# Binder interactions with Phage-like protein

The target is Phage-like protein.

Target sequence: MLVTYPALFYYDDTDGTEATYFVHFPDFEYSATQGEGISEALAMGSEWLGITVADLIESDGELPQPSDINSLSLIDNDPFKDDEDFVSTYDLDKSFISMVSVDVSEYLGSQEPIKKTLTIPKWADKLGREMGLNFSQTLTDAIADKKVQA

Starting binder: SAEEIVEELKEAGLSAEELLDAIKEVMESRRLDVIEVNRLNREAYALLMEVIEEEKESGVAKLTPAEYRELIKEFRRFASERRKVILERERAER

A model of the two together, with the target as the first chain:
């Protein structure tokens, strides 16, 4: 189950510390993670997003609608824009905005299966068998997709 | 729960520096799963930012602006490293 949200990646190498990207998801309150270099920052962003969305799914929370990435800017969407000390530490020439995708199923809690007895139309059973579908997995994926798209 | 931990920390009336130390101690001393640590990180971050803002507004700011910035950066580094350690542990236990 893939989810995708835009994230802001602020490059900060001030005060002689190791350079990091501060990663912020504007669609989530108090989103904050970081990584050294672009690859780690993207990985940490995906990890943060996957864990956060899994938590919302399992706690019956609502998923925010993703912002339009084309409406975001590093300046206007900076969570510290009113704090000049933080804004002055970012190198905007090395900062960027990117979509972040993650497979949330890696972070979902209970993997214990239960049995469900269901009735489906004969045409659906035939079609599913002809396509080689795993009916249990197909149902699980469809349930997860409905939560993400609600 | 993360909410209970954060409420206890808030009621302690800690300074921003003391709060960061307390957050670190809680995250190191408790056996948290990855969902719990991520909730705690978000709630603790919100509380830390609230305390920093209150110190700046009170006219008795205890740290310089640069020191407040470094405190926030240290929190993010610690929180990210803690989450990674816990996630690696959970993957090894599967």
């Amino acid at each position: 189950m893939l989810v995708t949200y835009p994230a802001l990646f602020y490059y900060d190498d001030t005060d002689g510390t190791e350079a990091t990207y501060f990663v912020h998801f504007p669609d989530f309150e108090y989103s904050a993670t970081q990584g050294e270099g672009i690859s780690e920052a993207l990985a940490m962003g995906s990890e943060w997003l996957g864990i956060t969305v899994a938590d919302l799914i399992e706690s019956d929370g609502e998923l925010p609608q993703p912002s339009d990435i084309n409406s975001l800017s590093l300046i206007d969407n900076d969570p510290f824009k009113d704090d000049e000390d933080f804004v002055s530490t970012y190198d905007l020439d090395k900062s960027f905005i990117s979509m972040v995708s993650v497979d949330v199923s890696e972070y979902l809690g209970s993997q214990e299966p239960i049995k469900k007895t269901l009735t489906i139309p004969k045409w659906a059973d035939k079609l599913g068998r002809e396509m080689g579908l795993n009916f249990s997995q197909t149902l699980t994926d469809a349930i997860a997709d409905k939560k993400v798209q609600a | 729960s993360a909410e209970e931990i954060v409420e206890e920390l808030k009621e302690a009336g800690l300074s921003a520096e003391e709060l960061l130390d307390a957050i670190k101690e809680v995250m190191e001393s408790r056996r948290l799963d990855v969902i719990e640590v991520n909730r705690l990180n978000r709630e603790a971050y919100a509380l830390l930012m609230e305390v920093i803002e209150e110190e700046k507004e009170s006219g008795v700011a205890k740290l310089t602006p640069a020191e407040y910035r470094e405190l926030i950066k240290e929190f993010r580094r610690f929180a990210s490293e803690r989450r990674k350690v816990i996630l690696e542990r959970e993957r090894a236990e599967r």

All structures and effects on binding described here are computed, and none has been checked by experiment.

## Around the target's I51 and D55

The first candidate combines I35→E in binder helix 3 with R91→E in helix 4. I35 rests against target D55, while R91 only grazes target E106 and Y107. Predicted affinity falls sharply. Neither glutamate finds a steady partner, and binder V34 loses target I51. Adding negative charge near an acidic surface is a plausible cause, though the two effects cannot be separated.

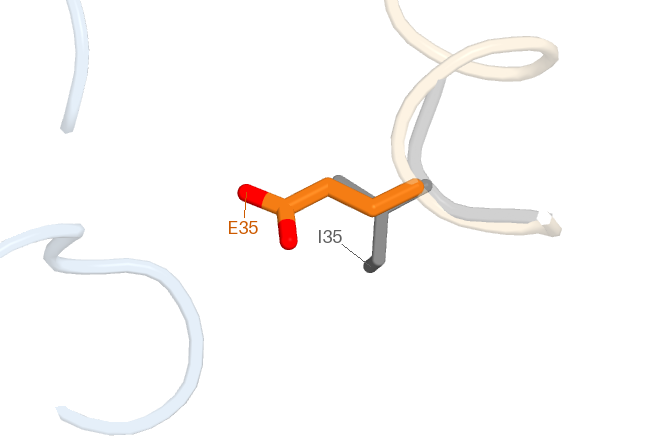
I35→E, with the old binder laid onto the new pose and no target residue near enough to draw; close-ups show old side chains in gray, new ones in orange and target residues in blue. Dashes in these pictures mark polar contacts in a single prediction; only those that persist from model to model count as bonds in the text.

Next come N38→F and Y45→L, both in helix 3. N38 touches target I51 and hydrogen-bonds to T52, and Y45 lies against target Y30 and A32. The calculation strongly disfavors the pair. It yields no reliable placement of the binder, so there are no new contacts to interpret. Crowding at 38 and loss of the aromatic ring at 45 are both possibilities.

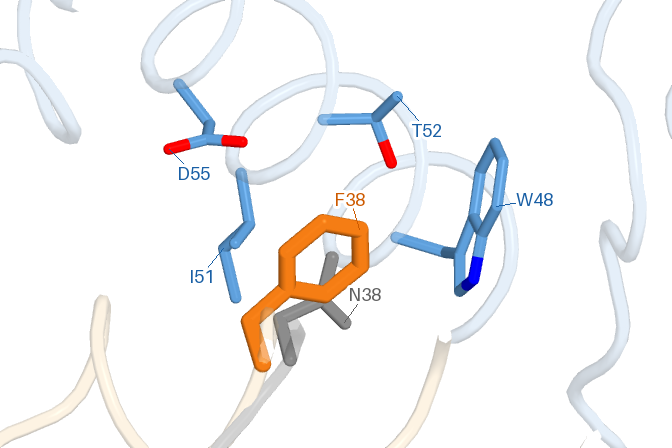
N38→F with target W48, I51, T52 and D55.

R39→H alters a helix 3 residue that lies along target D55 and forms a salt bridge with it. Its companion, I72→V in helix 4, shortens a side chain touching target F80 and F86. Predicted affinity is essentially unchanged, and the starting binder remains the best design so far. H39 hydrogen-bonds to D55, while V72 keeps F86 but loses F80. Retaining a polar link and some hydrophobic contact may be enough.

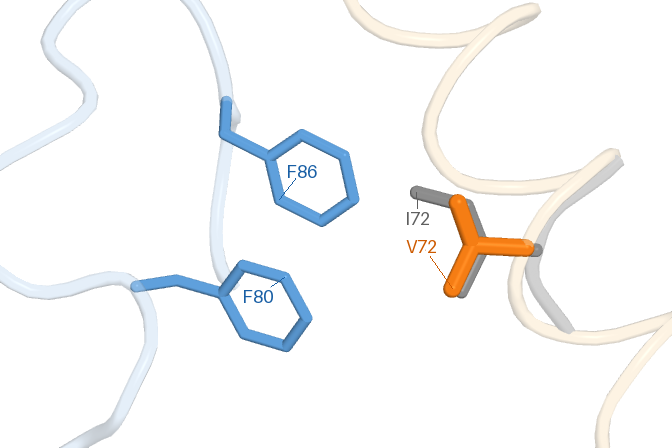
I72→V with target F80 and F86.

Another candidate replaces the same D55 partner through R39→I and adds L87→M, where the helix 4 leucine meets target E47 and Y107. Together they are expected to hurt considerably. I39 still touches D55 but, unlike arginine or histidine, offers it no polar bond. M87 loses Y107, and binder R83 loses its salt bridge to target E47. These losses apparently outweigh new salt bridges elsewhere.

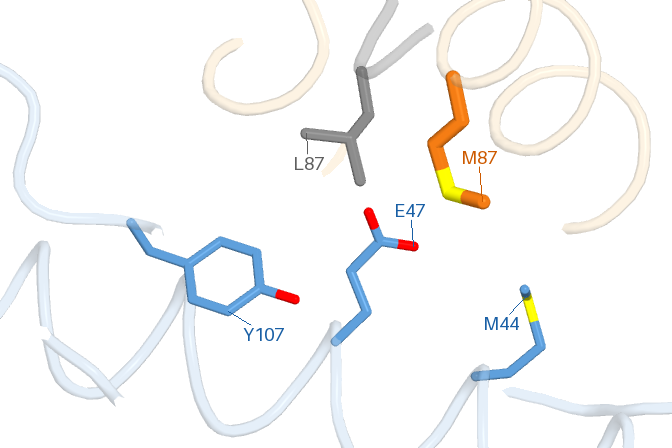
L87→M with target M44, E47 and Y107.

## The target's E47, Y107 and neighboring surfaces

N38→Y and S80→L replace two small polar residues: N38, beside target I51 and T52, and helix 4's S80, which hydrogen-bonds to target T33. The calculation disfavors this candidate. Y38 hydrogen-bonds to target E47 and touches W48 and I51, while L80 meets target E36. The binder shifts, and the original bonds to T52 and T33 disappear. The larger side chains may gain their contacts at the expense of overall fit.

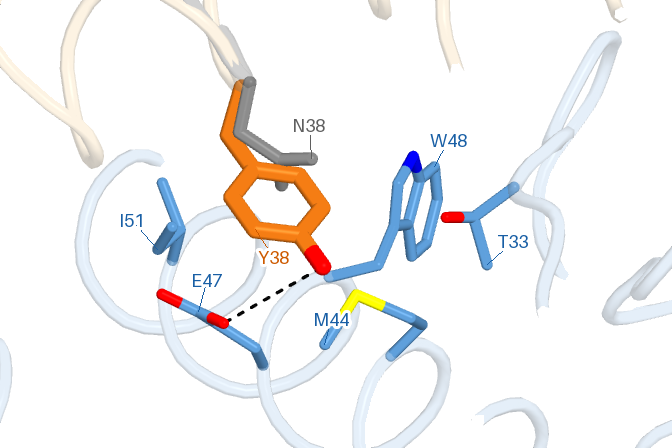
N38→Y with target T33, M44, E47, W48 and I51, the old binder laid onto the new pose.

I72→A trims the residue contacting target F80 and F86, and L87→M again changes the neighbor of target E47 and Y107. Predicted affinity drops. A72 retains only F86, M87 retains only E47, and binder Y45 loses target Y30. Reduced contact with aromatic rings is a likely cost. Methionine has now missed Y107 in both pairings, although it has not been tried alone.

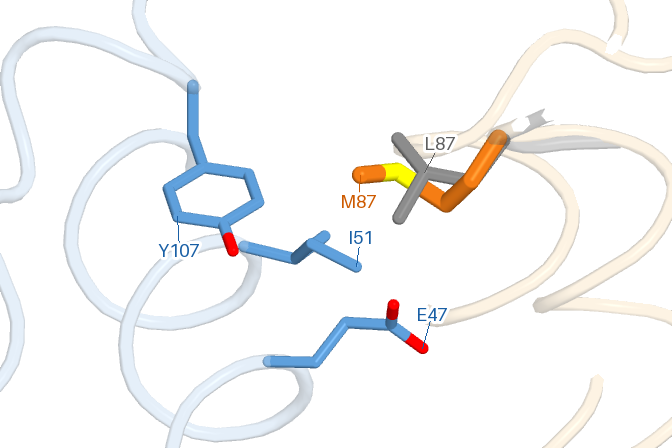
L87→M with target E47, I51 and Y107.

In the next candidate, I35→W enlarges the residue beside target D55, and R69→K changes a helix 4 side chain lying against target F86 and T89. The combination is expected to hurt. Yet W35 reaches target D55, E58, L108 and G109 and hydrogen-bonds to the Y107 backbone. K69 keeps its neighbors, adding a salt bridge to target D12 and a hydrogen bond to T89. These richer contacts do not explain the result.

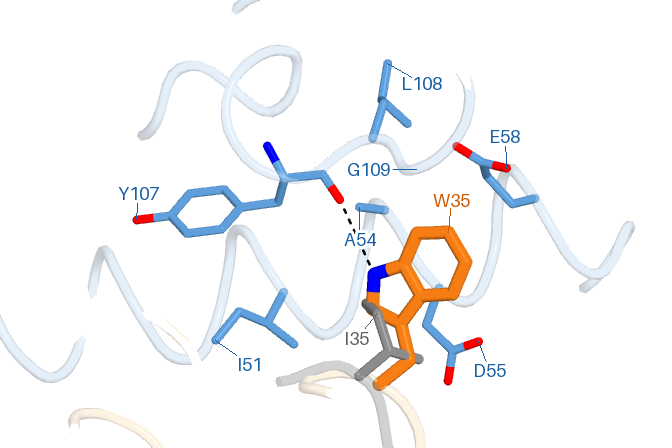
I35→W with target I51, D55, E58, Y107, L108 and G109.

V34→W and P65→Y introduce large rings into helices 3 and 4, where V34 touches target I51 and P65 touches target D85. Predicted affinity falls steeply. W34 leaves I51 for target Y107, also bonding to its backbone, while Y65 stays against D85. Losing I51 or the rigidity of proline might matter, but the contacts say little about why the fall is so large.

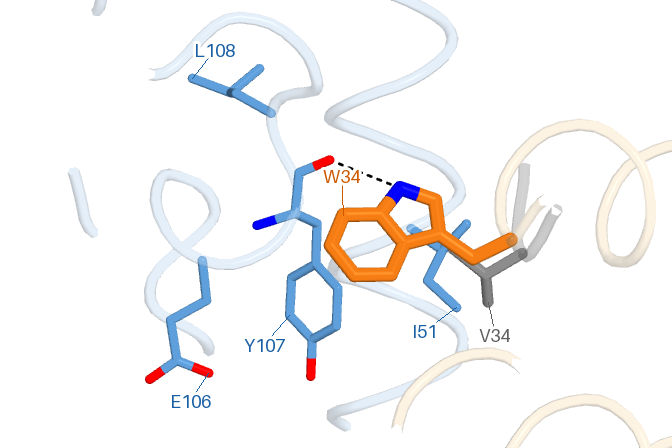
V34→W with target I51, E106, Y107 and L108.

N38→K puts a positive charge beside target I51 and T52, while Y45→F removes the hydroxyl from the ring against target Y30 and A32. This candidate is heavily disfavored by the calculation. F45 preserves both contacts, and K38 forms a salt bridge with target E47. However, the binder moves, separating V34 from target I51 and I35 from target D55. A long residue at 38 may fit poorly even with a complementary charge.

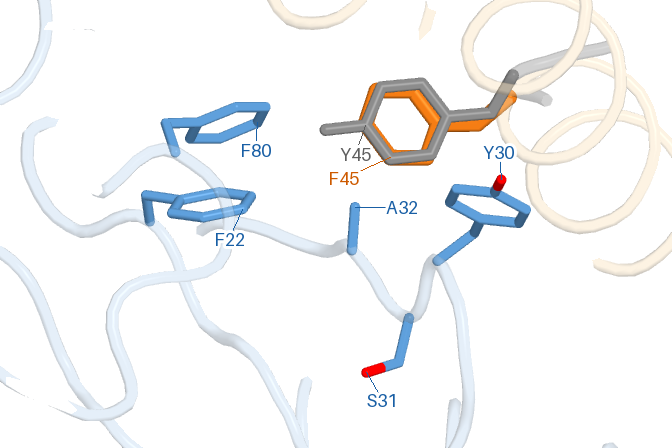
Y45→F with target F22, Y30, S31, A32 and F80.

I35→V shortens the side chain at target D55, and R83→Y replaces a well-connected helix 4 residue. R83 hydrogen-bonds to target T33, forms a salt bridge with E47 and lies against W48 and I51. The pair is expected to hurt badly. V35 is left with only glancing contact. Y83 touches target M44 and I51 and bonds to the E47 backbone, but loses T33, W48 and the salt bridge. Arginine's combination of reach and charge is probably hard to reproduce.

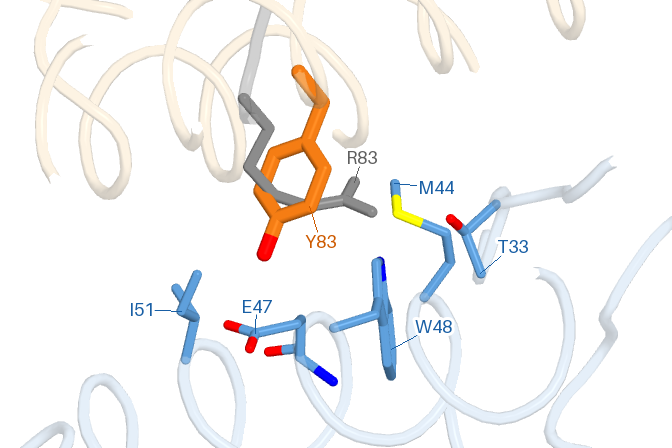
R83→Y with target T33, M44, E47, W48 and I51.

## The target's W48 and the F22–Q34 surface

R42→I and E53→D both lie in helix 3. R42 rests on target W48 and hydrogen-bonds to the E29 backbone, whereas E53 has no steady partner. Predicted affinity rises, making this the best design so far, and both replacements are carried forward. I42 keeps W48 without the backbone bond, and D53 makes no steady contact. A compact hydrophobic side chain may suit the tryptophan better than a flexible charged one, though this pairing does not isolate that effect.

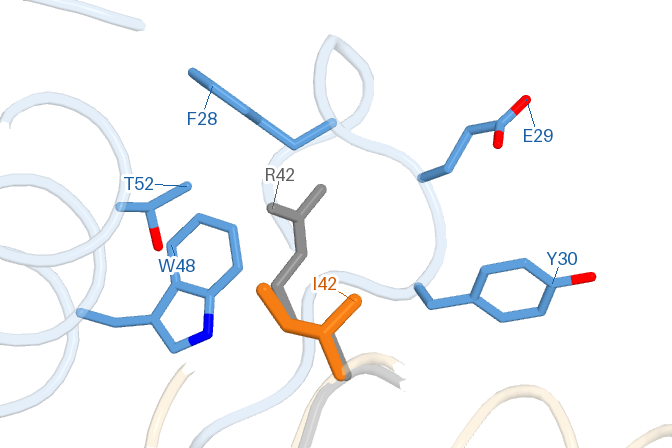
R42→I with target F28, E29, Y30, W48 and T52.

On this new background, Y45→W enlarges the ring against target Y30 and A32, and R76→Q changes a helix 4 residue touching target F22 and A32. The calculation disfavors the pair by a wide margin. W45 contacts target Y30 and F80, Q76 keeps only F22, and binder R83 loses target W48. Neither new residue covers A32. The bulkier ring may fit poorly, or glutamine's polar amide may be unsuited to this hydrophobic patch.

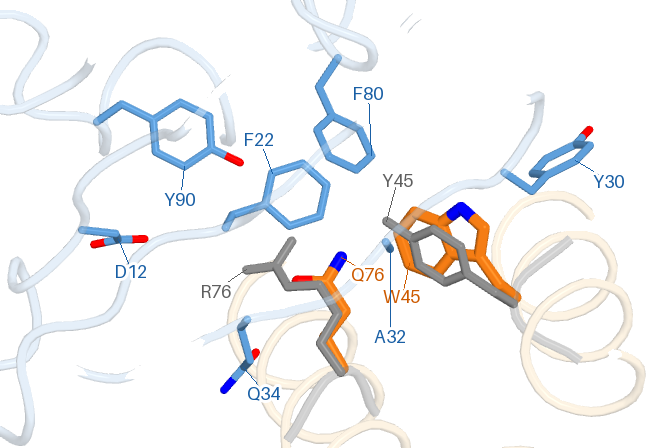
Y45→W and R76→Q with target F22, Y30, A32 and F80.

K73→A and K84→Y remove two lysines from helix 4. K73 forms a salt bridge with target D12, while K84 only brushes target E47. Predicted affinity declines. A73 makes marginal contact with target Q34, and Y84 remains at the fringe of E47. Losing the D12 bridge and positive charge near an acidic target probably outweighs a new hydrogen bond from binder R76 to Q34.

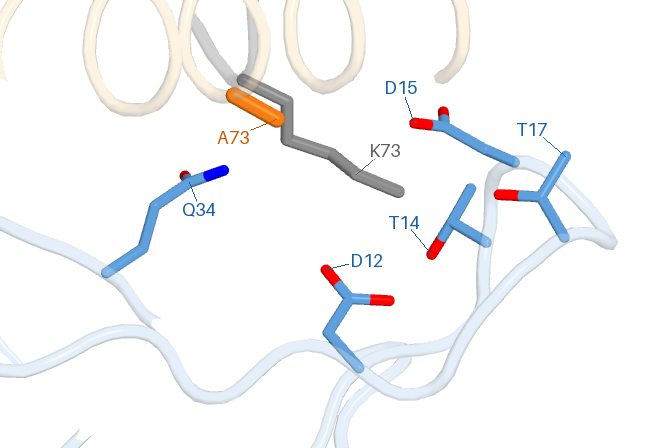
K73→A with target D12, T14, D15, T17 and Q34.

## The target's M44–T52 stretch

N38→M replaces the neighbor of target I51 and T52. It comes with R83→H, at the arginine linking target T33, the M44 backbone, E47, W48 and I51. These replacements are expected to hurt. The binder shifts, with M38 against target M44 and E47 and H83 touching only M44. Like tyrosine, histidine fails to preserve the E47 salt bridge, which again suggests a need for arginine's length and charge.

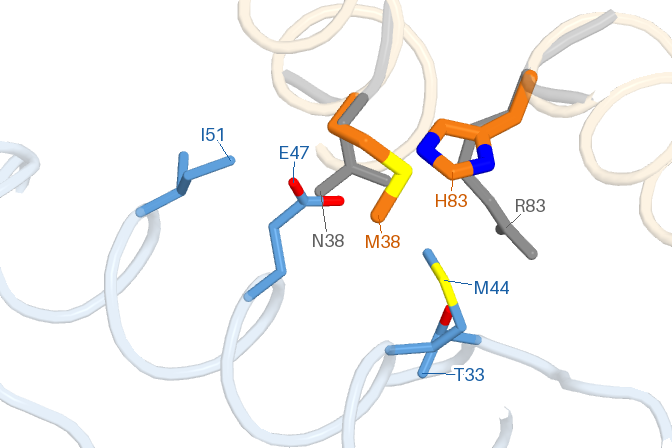
R83→H and N38→M with target T33, M44, E47 and I51, the old binder laid onto the new pose.

N38→R places another long side chain by target I51 and T52, while L87→E puts an acid where leucine meets target E47 and Y107. The calculation again favors the best design so far. In a shifted pose, R38 forms a salt bridge with E47, but E87 has no steady partner. Repulsion from E47, lost contact with Y107 and bulk at 38 could each contribute.

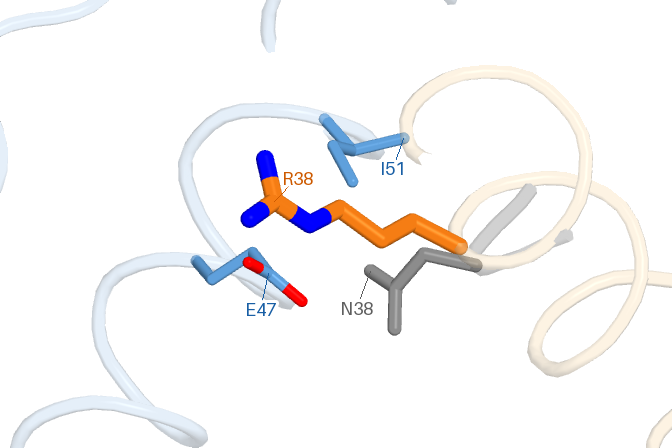
N38→R with target E47 and I51, the old binder laid onto the new pose.

## Helix 4 and the target's D15, F22 and F80

E70→R reverses a charge that sits close to the similarly charged target D15. Alongside it, R91→A removes a side chain skimming target E106 and Y107. Predicted affinity falls. Neither new residue makes a steady contact, so no D15 salt bridge appears. The binder shifts, and N38 loses its hydrogen bond to target T52. Both candidates lacking R91 are disfavored, hinting that its charge matters despite its faint contacts.

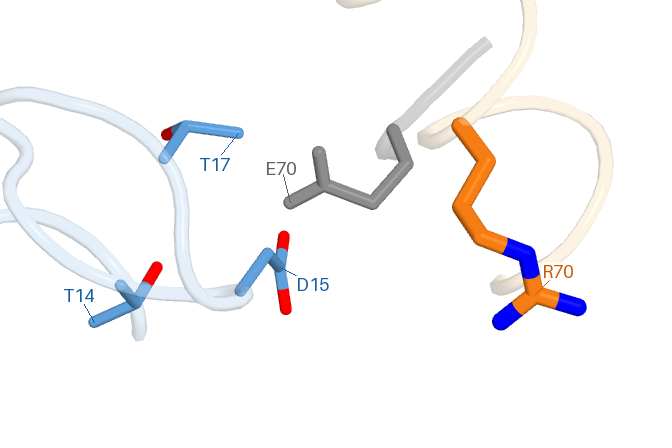
E70→R with target T14, D15 and T17.

R69→L and I72→Y change neighboring helix 4 residues, with R69 against target F86 and I72 against target F80 and F86. The candidate is disfavored by the calculation. Both new side chains keep those partners, but the binder moves, and V34 and N38 lose target I51. The tyrosine may be too bulky, or the lost positive charge may matter; the local contacts do not settle it.

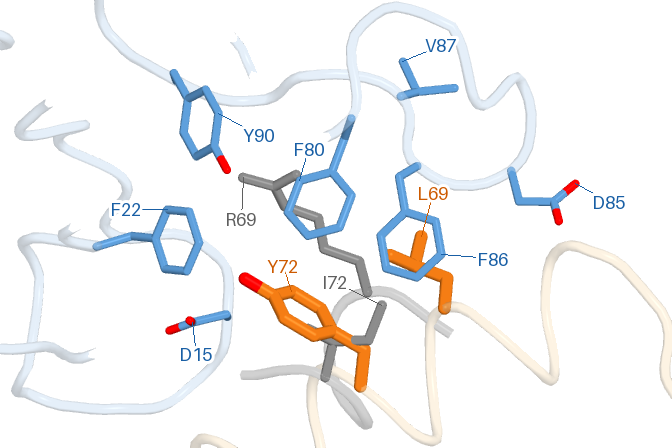
R69→L and I72→Y with target D15, F22, F80, D85, F86 and Y90.

N38→A shortens the residue touching target I51 and bonding to T52, while R76→L removes the charge beside target F22 and A32. The pair is expected to help, and both replacements are kept. A38 meets target E47, L76 stays on F22, and the binder shifts so that R39 and I42 contact target I51. Similar shifts occur in disfavored candidates, so movement alone is no explanation. Alanine may fit where larger residues crowd, and leucine may suit F22 better than arginine or glutamine, but their contributions remain unseparated.

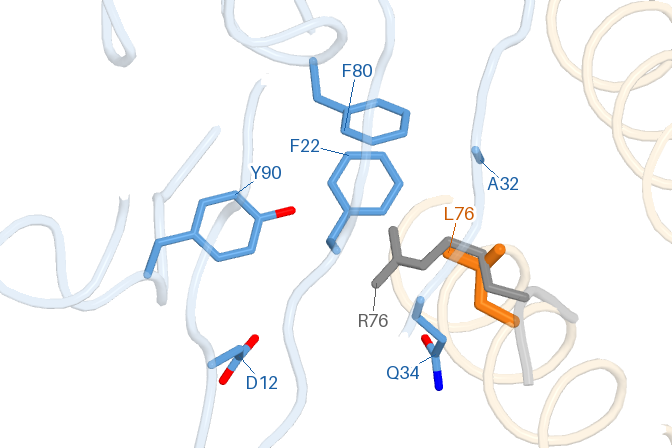
R76→L with target D12, F22, A32, Q34, F80 and Y90.

## What the predictions favor

This last candidate is the best overall. It carries N38→A, R42→I, E53→D and R76→L, with a confidently modeled interface and higher predicted affinity than the starting binder.

Final binder: SAEEIVEELKEAGLSAEELLDAIKEVMESRRLDVIEVARLNIEAYALLMEVIDEEKESGVAKLTPAEYRELIKEFLRFASERRKVILERERAER

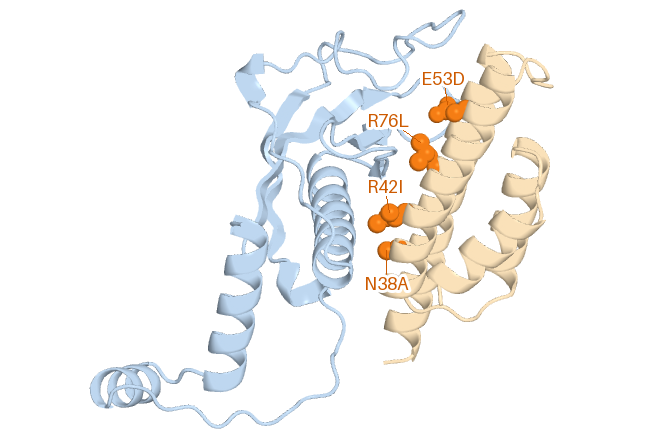
The whole final complex, with the target in pale blue, the binder in pale orange and side chains that differ from the start as orange spheres.

The predictions favor moderately sized hydrophobic residues against the target's aromatic surfaces: binder I42 on target W48 and I51, L76 on target F22, and I72 on target F80, where valine also appears tolerable. Position 38 does best small. Binder Y45 is worth retaining against target Y30 and A32, and in the final model binder A46, M49, E50 and D53 also gather around Y30, with D53 hydrogen-bonding to it.

Around these contacts, the calculations favor positive side chains facing target acids. Binder R83 pairs with target E47, K73 with D12, and R39 with D55, although histidine seems acceptable at 39. The final model adds salt bridges from binder K56 to target D83, R77 to D15, and K84 to E36 and E40.

Because every replacement was tried in a pair, guidance for single positions is provisional. The predictions argue against bulky or long residues at binder 38, large rings at 34, 35, 65 and 72, acids at 35, 87 and 91, and giving up R83 or K73. On this target, they favor a close hydrophobic fit with its salt bridges preserved over extra contacts gained through bulk.